# Replacements in a minibinder against a Nonomuraea RICIN domain-containing protein

The target is a RICIN domain-containing protein from Nonomuraea. Its site combines an alanine- and valine-rich helix, a stretch of strand and neighbouring loops.

Target sequence: MAETTRSFTRGAGAIAGALLAVSAVTPPAAVAAAAAAVALPQPGSDDRGDFYSIVAEHSDLAITAQTHGPRPLGMVQAPMGGRTTQQWRVVRWGHAWVLVNRHSGLCAAIPREPHARLVQDVCGRYGRVNPRALWHADRPGVLSGRPVMWRSAFNKECIDVFGRSHDHYTIVQHHRCHRDENQVFRLVPVTGS

Starting 63-residue minibinder: MDLLEKNKKLEKKVKEIIKNFTLEELKQFYEIVKQQYEKDPANGIGFTSVILDVLDKRIKELE

Predicted complex (target, then binder):
Amino acid sequence: MAETTRSFTRGAGAIAGALLAVSAVTPPAAVAAAAAAVALPQPGSDDRGDFYSIVAEHSDLAITAQTHGPRPLGMVQAPMGGRTTQQWRVVRWGHAWVLVNRHSGLCAAIPREPHARLVQDVCGRYGRVNPRALWHADRPGVLSGRPVMWRSAFNKECIDVFGRSHDHYTIVQHHRCHRDENQVFRLVPVTGS
Amino acid sequence: MDLLEKNKKLEKKVKEIIKNFTLEELKQFYEIVKQQYEKDPANGIGFTSVILDVLDKRIKELE
């Protein structure tokens, strides 16, 4: 006898069914309903927005996450291309932003050990943002391509291309804010394909 | 979009959804969400991490 009519939980069952196929056990009806309720905000959506290249005004080179070398890995300026190491989600967090690398899933951050190079670090844990990954843009309109300085909410220093160098693969560091073009960056939307 | 504000709203919603969950239901829900959390390194500030934080705190209250 079908006491709890079978396909009756079709909506919750469909989402729960997908989860059950992965988990190999049937969760209680309340858990399945909860999973469905929170899953509704994410049907293929990503609350973190679109991708951009972060391009230095002085050099026209893009901030590029390093993939090799001693940890924590850093970033350099490099010619703009199609690589995900040069693609960043620019996510608003209250009055600040986090810069999430597409390749690594890590954020541009002030290092935990005292050195000048910026690092790729965790963006947060359990919904709590890493304060070393918080940046203030000094002007509105950054997502529209307006050039901005990125000032750390943690130590008040700015993202900076070392030595005002135009060289490829020059390190990106934090430095006292001075407004020269090696501290000024524009966002360039990543073209979809 | 302001992820901080979205996460605050989600926190309130999850607390209401799980208000009457048993400890076993909380643990089962936690494992389901944890599997999604582990698929994306940036989830530390995403909505799955908010759900895990709410669940972890509630589980600790009941244990």

All structures here are computed, and every effect on binding is a prediction rather than a measurement.

Initially, binder I17, F21 and F29 cover the target helix around V31 and A34, while binder L3 pairs backbones with target R92. Binder G44 and I45 meet the target's C123–V129 loop. Each candidate derives from the best design so far, the parent sequence.

## Candidate 1: D2E, I45A and F47Y

With D2E, I45A and F47Y, predicted affinity falls sharply. In the parent, D2 contacts target R92 and G94, I45 nestles among target W93, C123, G124 and V129, and F47 grazes target V38. Alanine probably underfills the space at 45, but the candidate cannot be placed reliably and no replacement is isolated.

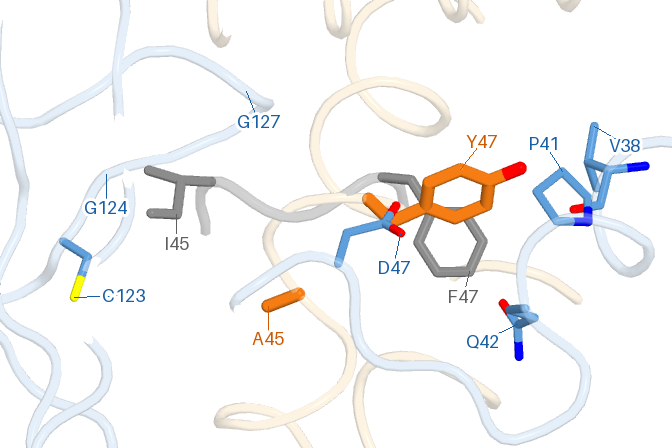
I45A and F47Y overlaid on the parent's pose near target V38, P41 and C123, with old side chains gray, new ones orange and target residues blue. Only one of the repeated predictions is pictured each time, with dashes for its possible hydrogen bonds; the description keeps to bonds found in a majority of the models.

## Candidate 2: M1R

M1R leaves predicted binding essentially unchanged and is not kept. The terminal methionine skims target R48 and R92, and arginine skims only R92, suggesting a peripheral position.

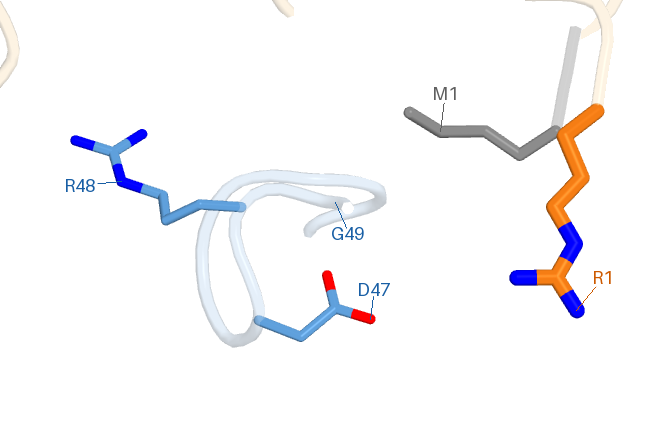
M1R beside target D47, R48 and G49.

## Candidate 3: I32L

The modelled interaction gets weaker with I32L. In binder helix 2, I32 rests against target L19 and P27. Leucine is similarly hydrophobic but branches further from the backbone, so shape may matter, although no dependable pose shows the new contacts.

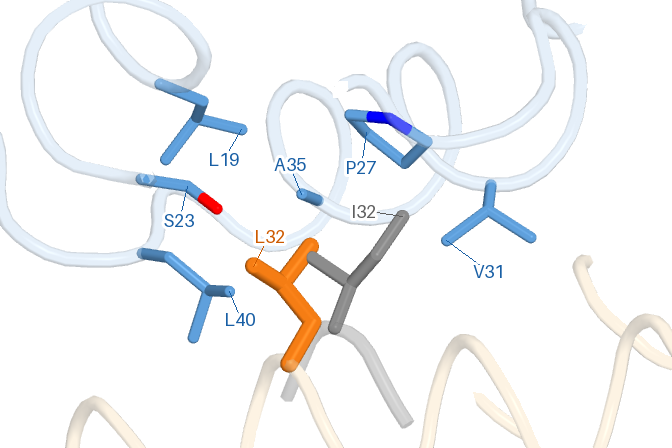
I32L among target L19, P27, V31 and A35.

## Candidate 4: D53G

Predicted affinity rises greatly with D53G, which enters the parent sequence. D53, in helix 3, lies against target Y126, whereas glycine hardly reaches it. Instead, binder Y30 hydrogen-bonds to Y126 and binder D56 packs against it. Binder S49 loses its hydrogen bond to the target G127 backbone, and a like-charge approach between binder K57 and target R128 disappears. Removing the side chain plausibly lets the tyrosine settle among other binder residues, outweighing glycine's usual cost in a helix.

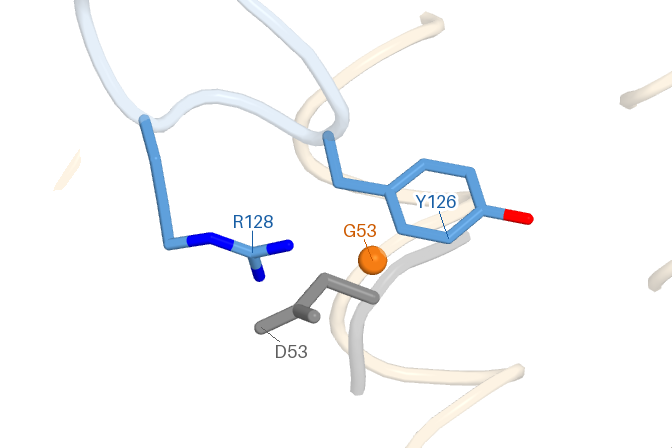
D53G with target Y126 and R128.

## Candidate 5: L4I, I32W and I45K

Together, L4I, I32W and I45K greatly reduce predicted binding. In the parent, L4 leans on target W93, I32 now only brushes target V31, and I45 occupies the pocket by target W93 and V129. Burying lysine's charge there could be costly, and tryptophan could crowd the target helix, but the candidate's pose is too uncertain to tell.

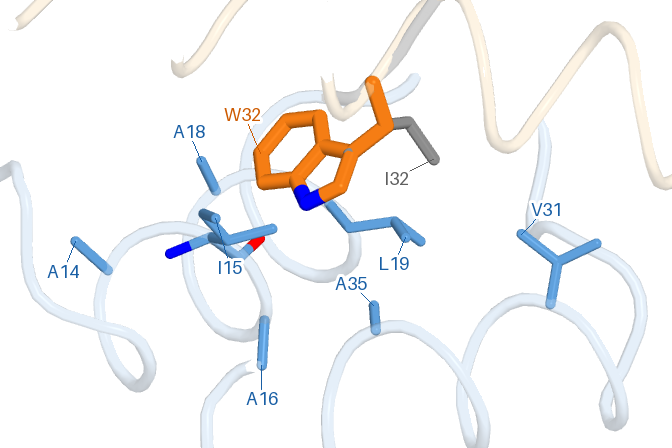
I32W overlaid on the parent's pose near target L19, V31 and A35.

## Candidate 6: S49I

S49I makes the modelled interaction much weaker. S49, in helix 3, sits against target Y126. A larger, branched side chain may not fit so close to this target loop, though no trustworthy pose confirms a clash.

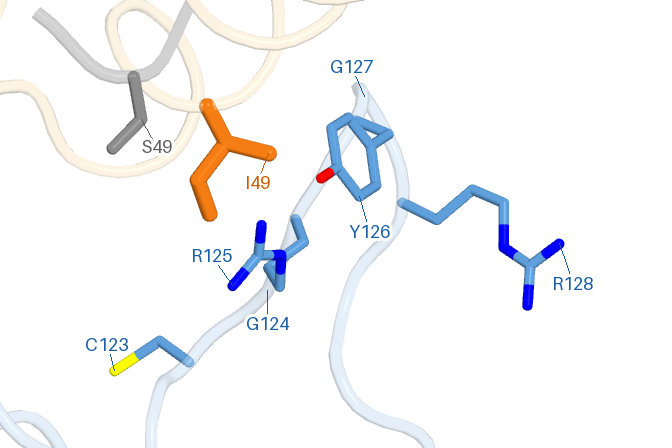
S49I beside the target loop from C123 to R128.

## Candidate 7: F29M

Predicted binding is about the same with F29M, and the parent stays. Methionine in helix 2 retains target A34, A35 and V38 but loses V31. Binder V14 gains contact with target V38, and binder I32 with target A32 and A35, which may compensate.

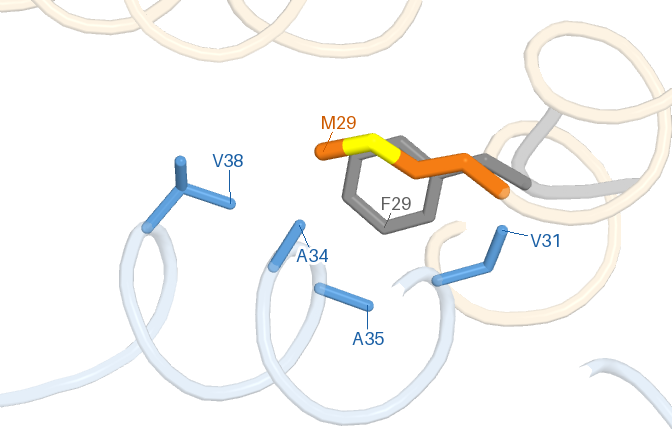
F29M facing target V31, A34, A35 and V38.

## Candidate 8: L4Q, Y37K and T48K

L4Q, Y37K and T48K improve predicted binding, and all are carried forward. Glutamine keeps leucine's contact with target W93, while binder positions 37 and 48 have no persistent partner before or after. The binder's central loop, however, engages further: D40 meets target F51, A42 meets target V100, and N43 pairs backbones with target G105. The benefit may therefore be indirect.

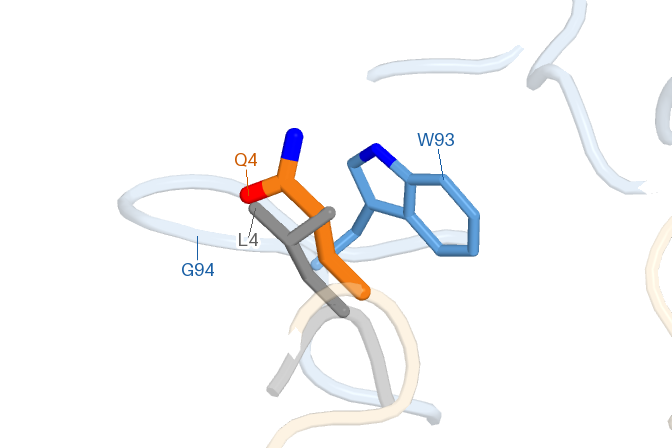
L4Q next to target W93 and G94.

## Candidate 9: D40G

Predicted affinity falls with D40G. D40 packs against target F51 and hydrogen-bonds through its backbone to target R89, and glycine does neither. Binder N43 also releases target G105 and L106, and binder Y30 loses its bond to target Y126. Added flexibility may unsettle the central loop, outweighing new contacts from binder Q28 and S49.

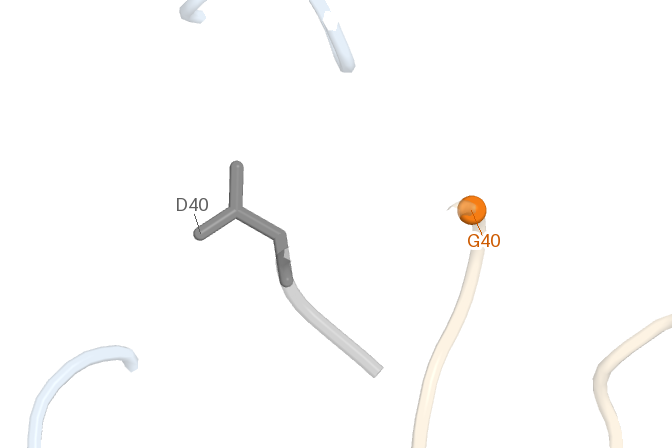
D40G with the parent binder overlaid on the new pose and no target residue near enough to draw.

## Candidate 10: F21Y, K39E and I45L

Combining F21Y, K39E and I45L weakens the modelled interaction. F21 covers target A30, V31 and A34, but tyrosine turns to target R10, and binder K13, I17 and Q28 lose contacts on or near the target helix. Binder position 39 remains marginal, while L45 keeps the pocket and touches more of the target loop. A hydroxyl poorly suited to the nonpolar helix is a plausible cause, although F21Y is not tested alone.

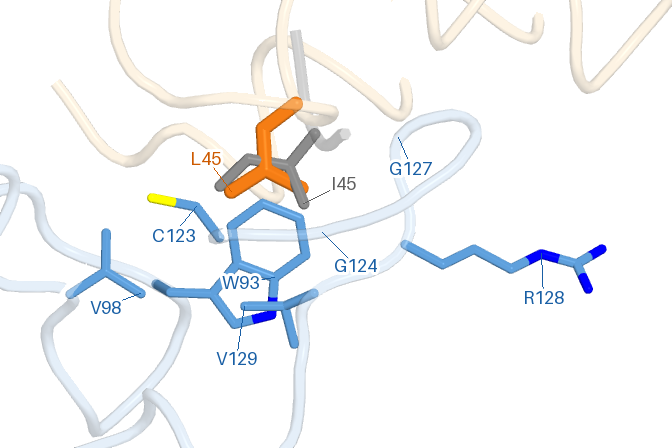
I45L among target W93, V98, C123 and V129.

## Candidate 11: F29M, Q36F and G53D

Predicted binding is reduced by F29M, Q36F and G53D. M29 again loses target V31, while F36 reaches target A35 and A39, where glutamine only grazed target L19. The restored D53 contacts target Y126, and binder Y30 and L52 let go of it. Given candidates 4 and 7, aspartate is the likeliest liability, though Q36F may contribute.

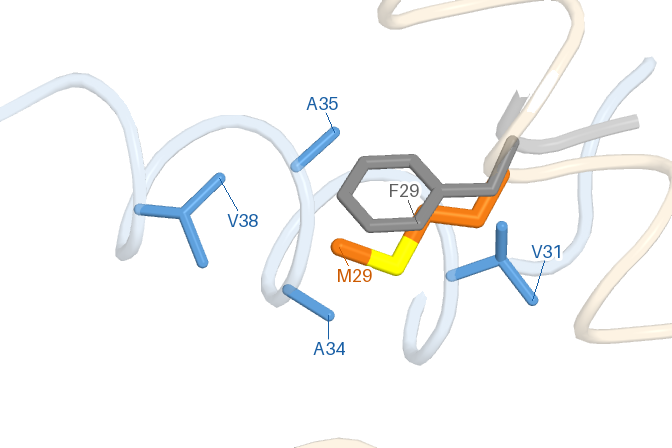
F29M alongside target V31, A34, A35 and V38.

## Candidate 12: D56E

With D56E, predicted affinity falls. Both acids lie against target Y126 from helix 3, and binder Q4 and E25 gain contacts with target G94 and P28, respectively. These contacts do not explain the decline.

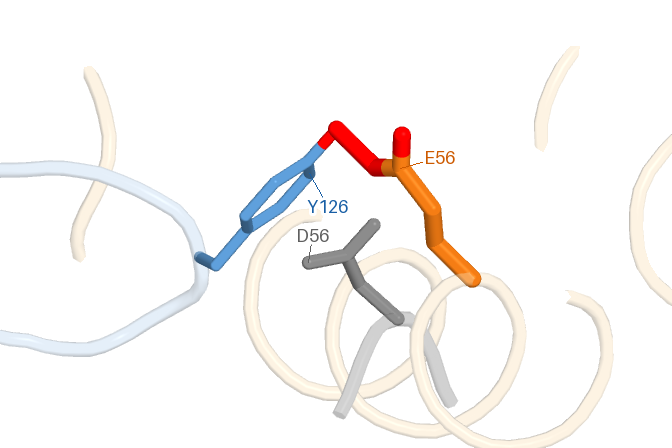
D56E beside target Y126.

## Candidate 13: Q4L

The reversion Q4L leaves predicted binding roughly unchanged, so Q4 stays. Either side chain in helix 1 rests on target W93. This suggests that the gain in candidate 8 owes more to one or both lysines.

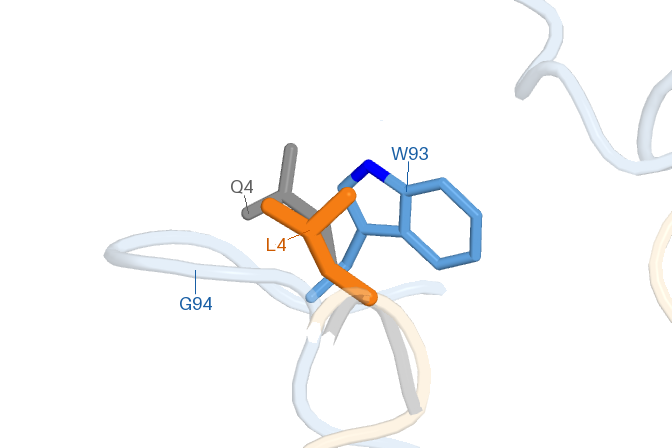
Q4L with target W93 and G94.

## Candidate 14: K6E, Q35A and F47R

The modelled interaction gets stronger with K6E, Q35A and F47R, giving a new parent sequence. In helices 1 and 2, the first two remove glancing contacts with target D46 and V22, respectively. In helix 3, F47 skims target P41 and D46, whereas arginine skims target V38, A39 and L40. Binder Q36 gains packing against target L40. A local repositioning may help, but no single replacement can be credited.

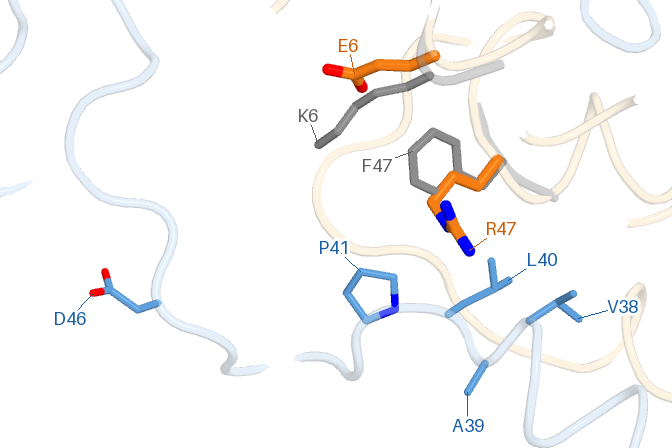
F47R and K6E near target V38, A39, L40, P41 and D46.

## Candidate 15: E25W, K37V and G44S

Predicted affinity falls steeply with E25W, K37V and G44S. W25 keeps target V31 and adds A30, while V37 loses the lysine's contact with target P43. G44 forms backbone hydrogen bonds with target R125, Y126 and G127; serine retains only R125 and adds a bond to the target G124 backbone. Binder S49 picks up target Y126 and G127, but binder D40 and A42 release target F51, R89 and V100. Serine may distort a turn that needs glycine, though the other replacements could share responsibility.

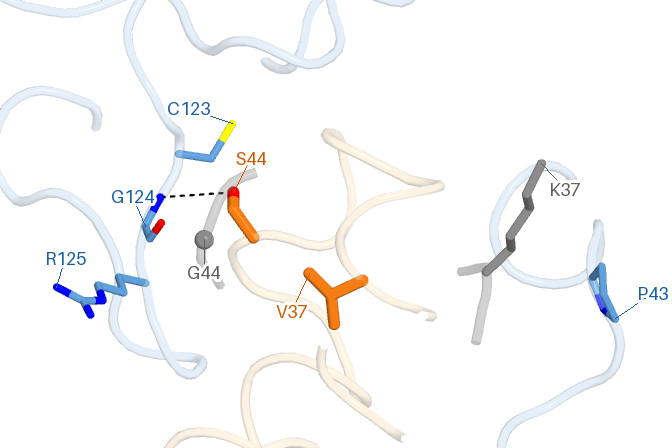
G44S and K37V near target P43, C123, G124 and R125.

## The final design and what the target favors

Candidate 14 is the best overall, carrying L4Q, K6E, Q35A, Y37K, F47R, T48K and D53G. Its predicted binding is greatly improved over the start, and its interface is modelled with confidence.

Final sequence: MDLQEENKKLEKKVKEIIKNFTLEELKQFYEIVKAQKEKDPANGIGRKSVILGVLDKRIKELE

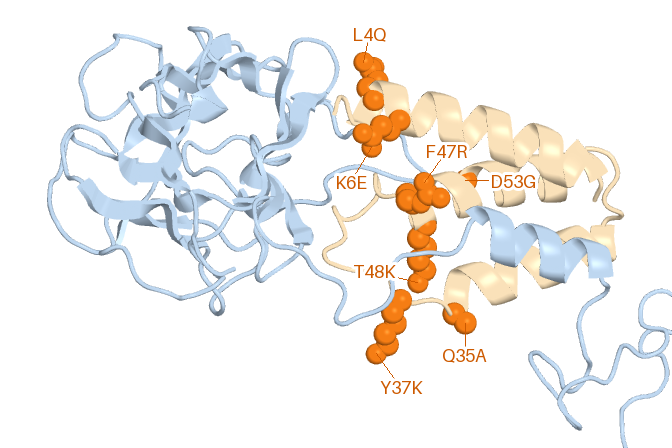
The final complex, with the target pale blue, the binder pale orange and side chains that differ from the start as orange spheres.

The predictions favor nonpolar cover for the target helix and the loop preceding it: binder I17, F21, phenylalanine or methionine at 29, and isoleucine rather than leucine at 32. Binder D2 and L3 hold the target strand, while position 4 accepts glutamine or leucine.

In the binder's central loop, they favor D40 against target F51 and R89, backbone pairing through N43 and G44, and hydrophobic I45 between target W93 and V129. Glycine at 40 is disfavored, as are the replacements tried at 21, 44 and 45, although those appear only in combinations.

The clearest predicted preference is room for target Y126, with glycine at binder 53, a small serine at 49, and binder Y30, L52 and D56 around the ring. The predictions favor avoiding isoleucine at 49, aspartate at 53 and the longer glutamate at 56.